# Shaping a nanobody against an HPr domain-containing protein

A lone glutamate stood out among the uncharged residues of this largely helical site. The target was an HPr domain-containing protein from Eubacteriales, and the binder was a nanobody. Every structure and binding outcome here came from prediction, with nothing measured.

Target sequence: MSEMMIKFQNPEEVLDFVNKVAKYPFNMDMKRGRFVVDAKSILGIMNLGFNNPIELKIYDEDCEELKQEISKYAAA

Starting nanobody: QVQLQESGGGLVQAGGSLRLSCAASGFTSSTASMGWYRQAPGKEREFVAWILSDGNAYYADSVKGRFTISRDNAKNTVYLQMNSLKPEDTAVYYCARLDRGSGVWRFYWGQGTQVTVSS

Backbone model:
């Protein structure tokens, strides 16, 4: 399992993110506080809101290509 | 075909108010999330407000407290109430809808409505 922090400023960024992660076969969850959603669910991610750090959990150890592709959404 | 039709733009003095409407037609879903972006001359399009199917709303920091987004699902319409308008709010306001097209999620855009705020 790999983790990174993600942040979106607007709905267009969520769509771009979902389109990128949807290309990968492994499961991914996004979490903010006690809310957990599928990272491939655009409507679920919208419910986590904007301009908040969101934890991305990637259930595969070999995910460097994905991490590079979504790196512009990385938060501190 | 699907369509987003904005209305309500115009010229207003600073401190004034306008209400924008966006009617969606031709979409098979009545519950898609929708919102507003705006683009000022020479600038990139920027997010303004978004409303989810359940009514939860989100705003850019620059408009929080002044703008309110709402929706009427029966009319497939969203509204943007813009109060305390400032000259920097001058832009073309675009309605946006997140929905499926050809099996994938995509953004649909209206043609835009001009809002001009004079000092």
């Amino acid at each position: 399992m790999s983790e990174m922090m993600i942040k979106f400023q607007n709905p267009e960024e969520v769509l771009d993110f979902v389109n990128k992660v949807a290309k990968y076969p492994f499961n991914m969850d996004m979490k903010r506080g006690r809310f957990v959603v599928d990272a491939k669910s655009i409507l679920g991610i919208m419910n986590l809101g904007f301009n908040n750090p969101i934890e991305l959990k990637i259930y595969d150890e070999d995910c460097e290509e994905l991490k590079q592709e979504i790196s512009k959404y990385a938060a501190a | 075909q699907v369509q987003l039709q904005e209305s309500g733009g115009g010229l207003v003095q600073a401190g004034g108010s306008l209400r924008l409407s966006c009617a969606a037609s031709g979409f098979t879903s009545s519950t898609a999330s929708m919102g507003w972006y705006r683009q000022a001359p020479g600038k990139e399009r920027e997010f303004v407000a978004w409303i989810l199917s359940d009514g939860n709303a989100y705003y850019a920091d620059s408009v929080k407290g002044r703008f309110t987004i709402s929706r009427d699902n029966a009319k497939n319409t969203v509204y943007l109430q813009m109060n305390s308008l400032k000259p920097e709010d001058t832009a073309v306001y675009y309605c946006a809808r997140l929905d499926r097209g050809s099996g994938v999620w995509r953004f649909y855009w209206g043609q835009g409505t001009q809002v001009t705020v004079s000092s």

Numbering runs sequentially along each chain, not by an antibody scheme. That glutamate, target Glu12, formed a salt bridge with nanobody Arg45 and lay against Tyr37 and Trp109, all in the framework. CDR2 reached target Pro11, Met46, Asn47, Gly49 and Phe50, while CDR3 covered target Pro11, Glu12, Leu15, Ile42 and Leu43.

Each step made one or more swaps in the parent, meaning the best nanobody so far, and was judged against it.

## CDR3 and the helical face

Step 1 put glutamate in place of Gly101, which had no stable contact with the target. Predicted binding was essentially unchanged, and the parent stayed. The glutamate found no partner either.

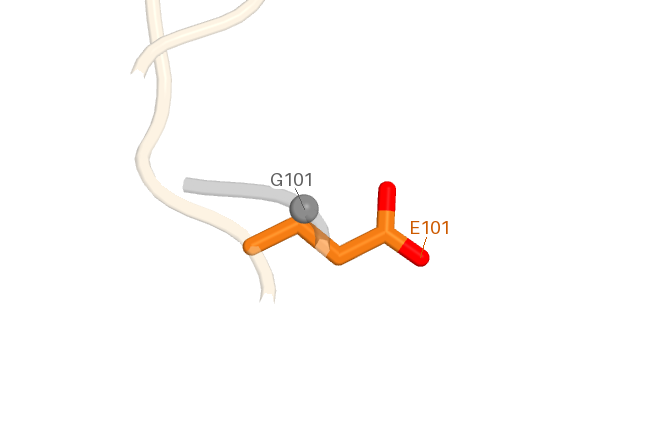
Glutamate in place of Gly101, with no target residue near enough to draw; close-ups show old side chains in gray, new ones in orange and target residues in blue. Each close-up shows one of several predicted models, with close polar atoms joined by dashes; the text counts only contacts that most of the models share.

Step 2 tried asparagine in place of Trp105, whose ring rested on target Ile42 and Leu43. The modelled interaction got far weaker, and the swap was dropped. No reliable binding arrangement emerged, perhaps because a small amide could not cover those hydrophobic side chains.

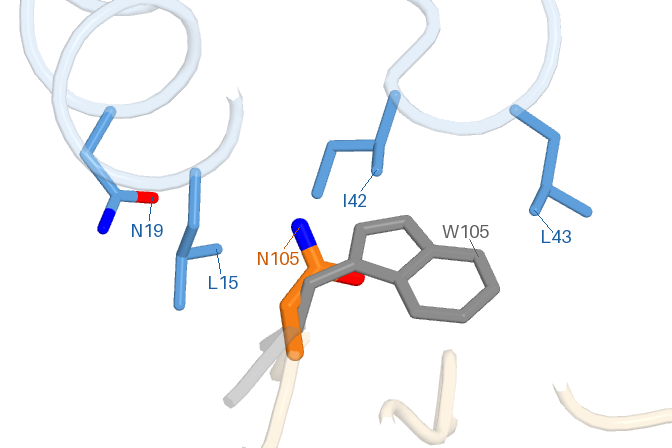
Asparagine in place of Trp105, with target Leu15, Asn19, Ile42 and Leu43.

In step 3, lysine went in place of Arg106, which only grazed target Leu15. This made no real difference to predicted binding and was not kept. Lysine preserved both the charge and the glancing contact.

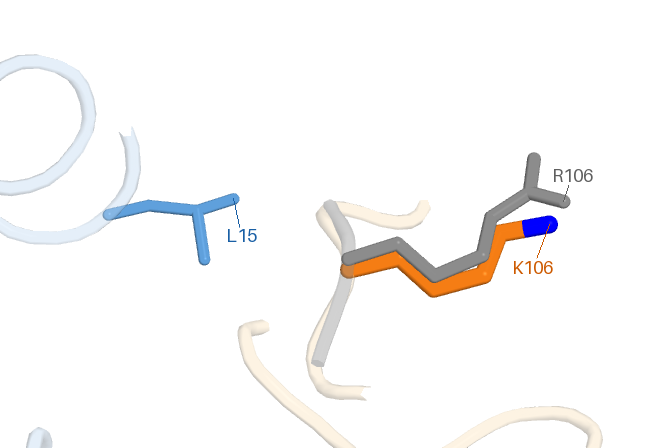
Lysine in place of Arg106, beside target Leu15.

## Around target Pro11, Glu12 and Leu15

Step 4 combined tryptophan in place of Leu52, which touched target Met46 and Asn47, with asparagine in place of Phe107, which touched target Pro11, Glu12 and Leu15. The pair was predicted to impair binding severely and was discarded. The nanobody could not be placed with confidence. Crowding at 52 or lost hydrophobic packing at 107 could have been responsible.

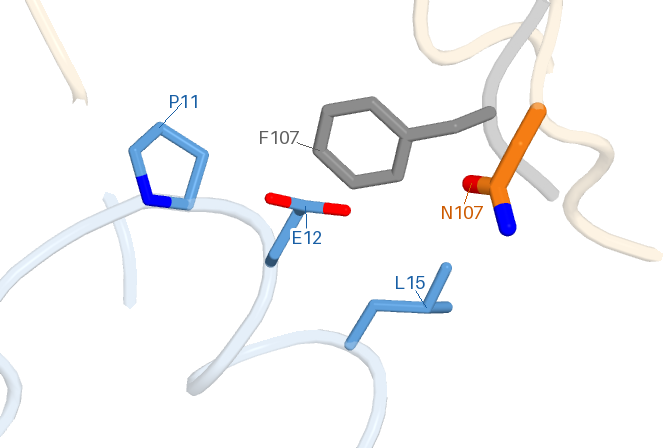
Asparagine in place of Phe107, overlaid on the parent's pose, with target Pro11, Glu12 and Leu15.

Step 5 put isoleucine in place of Trp105 and valine in place of Phe107, the rings over the target's Ile42 and Pro11 patches respectively. The modelled interaction became much weaker, so the parent remained. Docking was uncertain, suggesting that hydrophobic character could not compensate for shortening both side chains.

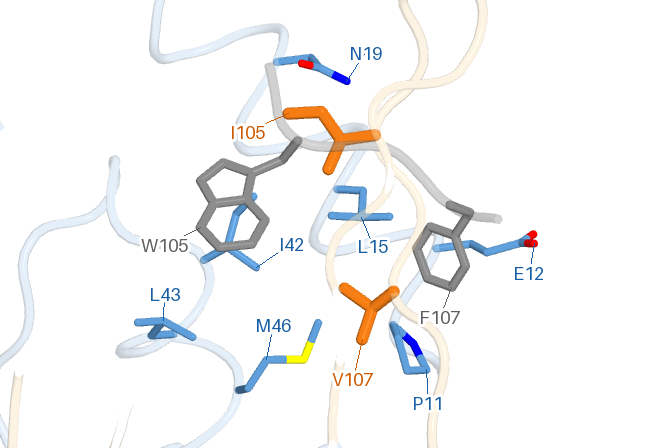
Isoleucine in place of Trp105 and valine in place of Phe107, with target residues including Pro11, Leu15, Ile42 and Leu43.

Step 6 tested tryptophan in place of Phe107, against target Pro11, Glu12 and Leu15. Predicted binding was sharply impaired, and the swap was set aside. There was no dependable pose to inspect, but the larger ring may not have fitted.

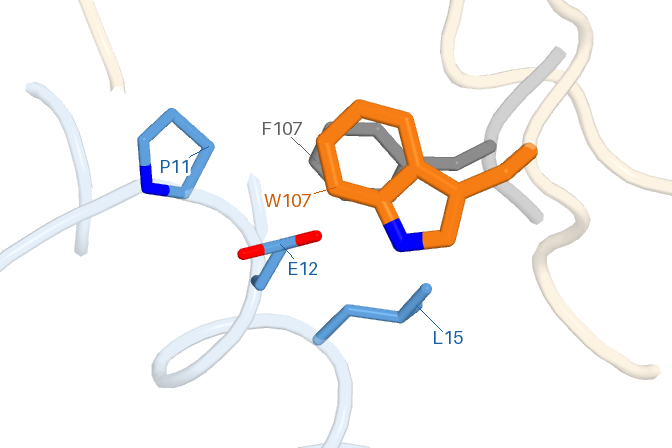
Tryptophan in place of Phe107, with target Pro11, Glu12 and Leu15.

Step 7 tested methionine in place of Phe107, at the same patch. The modelled interaction got stronger, making this the new parent. Methionine held on to target Pro11 and Glu12 but not Leu15, while nanobody Trp50 gained contact with target Met46. A flexible hydrophobic chain plausibly settled here more easily than either ring.

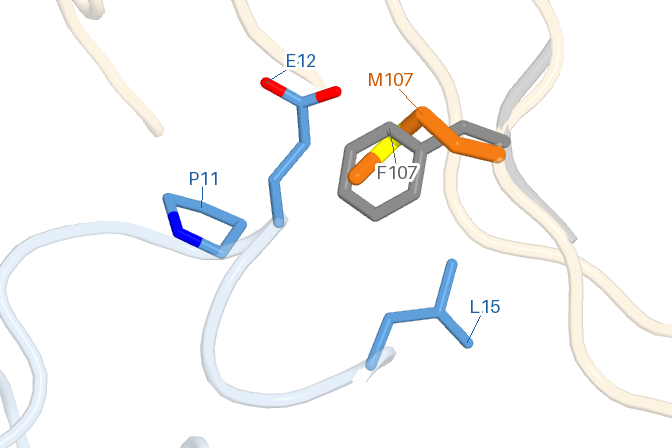
Methionine in place of Phe107, with target Pro11, Glu12 and Leu15.

## The base of CDR3

Step 8 introduced glutamate in place of Asp99, which lacked any lasting target contact. The swap was predicted to improve binding and was carried forward. Glu99 also stayed off the target, but nanobody Tyr58 gained a hydrogen bond to the backbone of target Met46. Nanobody Trp105 traded target Leu43 for Leu15, and its backbone hydrogen-bonded to target Asn19, while nanobody Trp50 lost target Met46. The benefit was probably indirect, through a shift in how the loops sat.

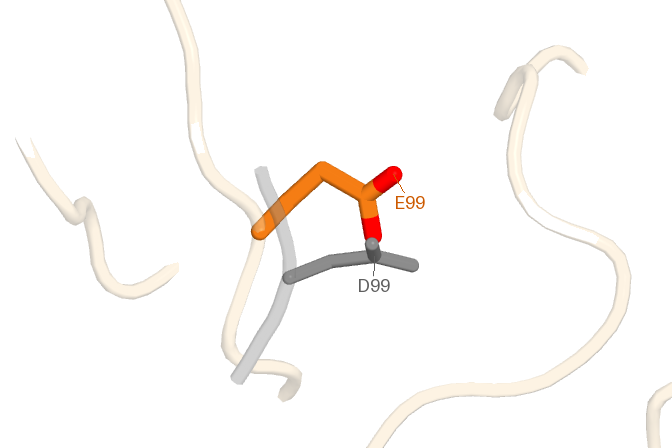
Glutamate in place of Asp99, with no target residue close enough to show.

Step 9 placed aspartate in place of Leu98, which nestled against target Leu15, Ile42 and Met46. A far weaker modelled interaction ruled it out. No trustworthy pose remained, likely because burying a short, charged side chain among nonpolar ones is costly.

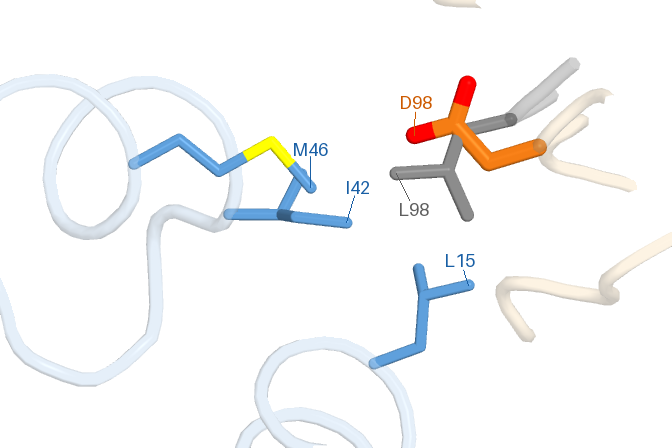
Aspartate in place of Leu98, with target Leu15, Ile42 and Met46.

## CDR2 and the interface rim

Step 10 brought lysine in place of Tyr58 and tyrosine in place of Arg106. Tyr58 had hydrogen-bonded to the target's Met46 backbone and leaned on its Gly49 and Phe50, while Arg106 skimmed target Leu15. Together the swaps strengthened the modelled interaction, and both were kept.

Lys58 lay along target Asn47 and Phe50 and hydrogen-bonded to the Asn47 backbone, whereas Tyr106 remained peripheral. Nanobody Phe47 also reached target Phe50, and nanobody Asp54 hydrogen-bonded to target Asn47. Lysine may have suited this edge because its chain can pack while its tip donates a hydrogen bond.

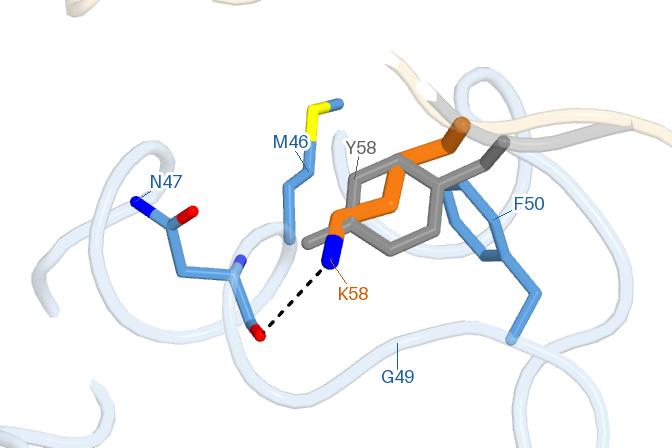
Lysine in place of Tyr58, with target Met46, Asn47, Gly49 and Phe50.

Step 11 used serine in place of Thr31, a CDR1 residue without consistent target contact, and arginine in place of Tyr106, which brushed target Leu15. Predicted binding held level, so neither was adopted. Both positions behaved as before, although nanobody Asp54 now touched target Leu43. This pointed to Lys58 as the likelier source of the previous gain.

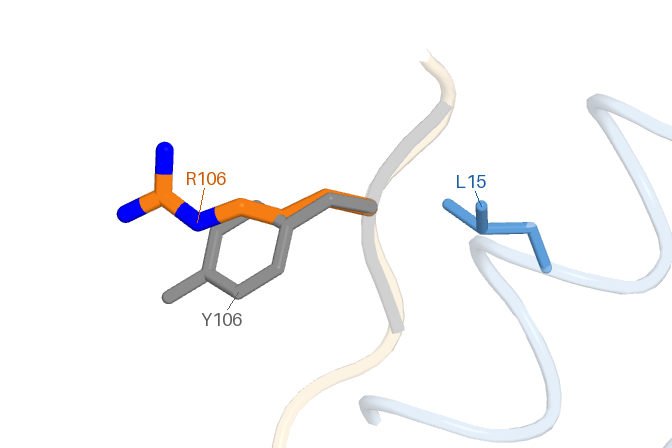
Arginine in place of Tyr106, beside target Leu15.

## Around target Leu15 and Ile42

Step 12 paired methionine in place of Ser53, which scarcely reached target Leu43, with tyrosine in place of Leu98, on target Leu15, Ile42 and Met46. The modelled interaction was about as strong as before, and the parent stood. Met53 stayed marginal. Tyr98 kept target Leu15 and Ile42, while nanobody Trp50 picked up target Met46, possibly offsetting its loss at 98.

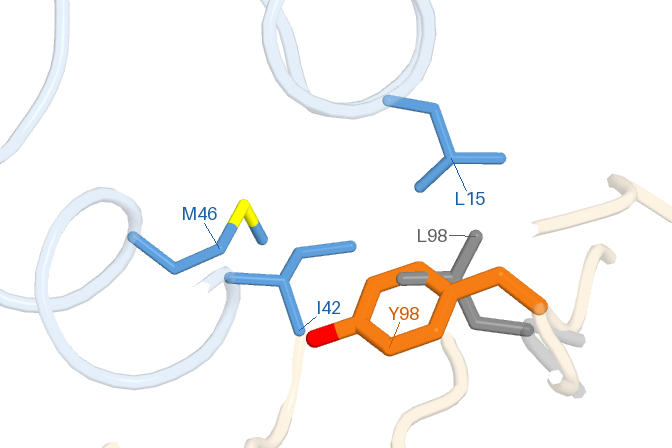
Tyrosine in place of Leu98, with target Leu15, Ile42 and Met46.

Step 13 tried isoleucine in place of Leu98, on that same hydrophobic cluster. With no clear change in predicted binding, the parent was retained. Isoleucine touched target Leu15 and Ile42 but not Met46, and nanobody Tyr37 and Trp109 stopped packing against target Glu12. Covering Leu15 and Ile42 apparently sufficed.

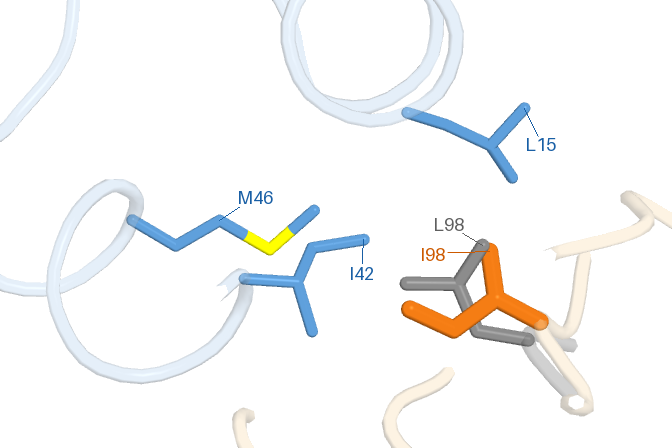
Isoleucine in place of Leu98, with target Leu15, Ile42 and Met46.

Step 14 combined isoleucine in place of Leu98, again at that cluster, with glutamate in place of the noncontacting Gly101. The combination was predicted to improve binding and became the parent. The contact changes of step 13 recurred, nanobody Asp54 met target Leu43, and Glu101 had no steady partner.

Comparison with step 13 suggested that Glu101 helped in this background, despite being neutral in the starting design. The contacts did not explain why, since the Asp54 contact had also appeared in step 11 without benefit.

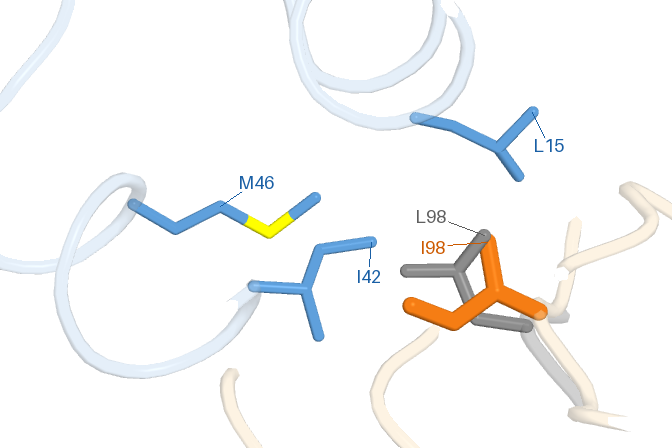
Isoleucine in place of Leu98 in the double swap, with target Leu15, Ile42 and Met46.

Step 15 put glutamate in place of Trp105, which now covered target Leu15 and Ile42 and hydrogen-bonded through its backbone to target Asn19. The modelled interaction got weaker, and tryptophan stayed. All those contacts survived, so the cost presumably came from setting a smaller, charged group against a hydrophobic surface.

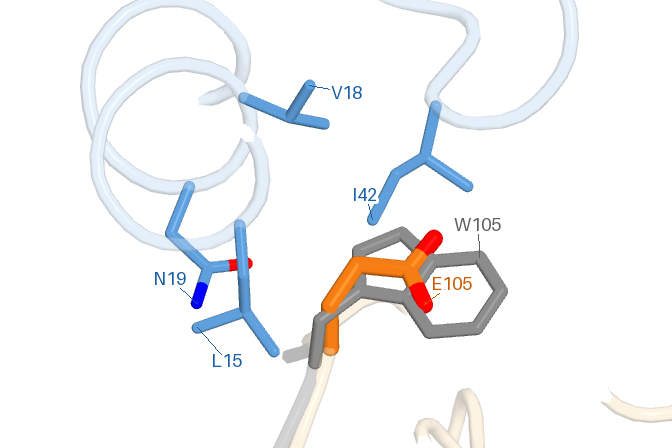
Glutamate in place of Trp105, with target Leu15, Val18, Asn19 and Ile42.

Step 16 put glutamate in place of Leu52, which sat on target Leu43, Met46 and Asn47, and tyrosine in place of Trp105, at target Leu15, Ile42 and Asn19. These swaps were predicted to impair binding greatly, and neither was kept.

Tyr105 preserved the old contacts and added target Val18, but Glu52 retained only target Met46. Nanobody Asp54 lost target Leu43 and Asn47, and nanobody Tyr37 no longer packed against target Asn10. A second acid near Asp54 may have disturbed CDR2, though neither swap was tested alone.

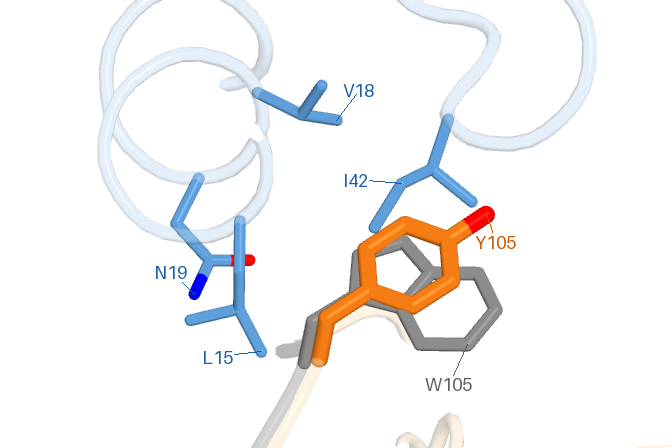
Tyrosine in place of Trp105, with target Leu15, Val18, Asn19 and Ile42.

## The whole interface

The best design came from step 14 and carried Lys58, Ile98, Glu99, Glu101, Tyr106 and Met107. Its interface was confidently predicted, and its modelled interaction was far stronger than that of the starting nanobody.

Final nanobody: QVQLQESGGGLVQAGGSLRLSCAASGFTSSTASMGWYRQAPGKEREFVAWILSDGNAKYADSVKGRFTISRDNAKNTVYLQMNSLKPEDTAVYYCARIERESGVWYMYWGQGTQVTVSS

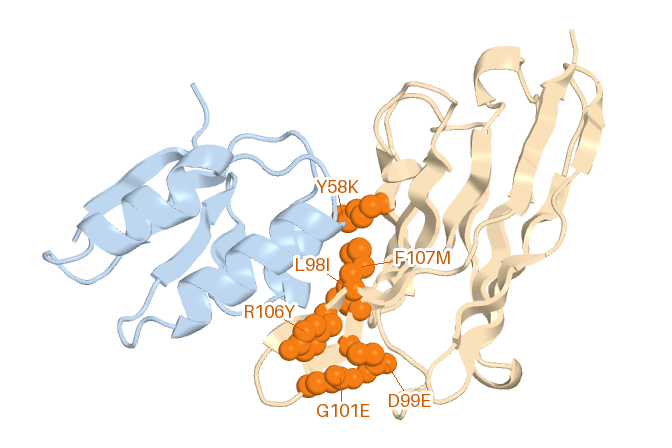
The final complex, with the target in pale blue, the nanobody in pale orange and side chains that differ from the start as orange spheres.

The predictions favored hydrophobic cover for the target's helices: tryptophan at binder position 105 and leucine, isoleucine or probably tyrosine at 98 over target Leu15 and Ile42, with flexible methionine at 107 over target Pro11, Glu12 and, in the final model, Leu15. In CDR2 they favored Leu52 against target Leu43 and Met46, with Asp54, Asn56 and Lys58 hydrogen-bonding to target Asn47. Framework Tyr37 and Arg45 held target Glu12, and Phe47 and Trp50 covered target Pro11, though none of these was varied.

Binder position 106 was permissive, and glutamates at 99 and 101 appeared to help indirectly. The predictions argued against acids on the hydrophobic face at 98, 105 and possibly 52, a small polar residue at 105, and tryptophan at 107.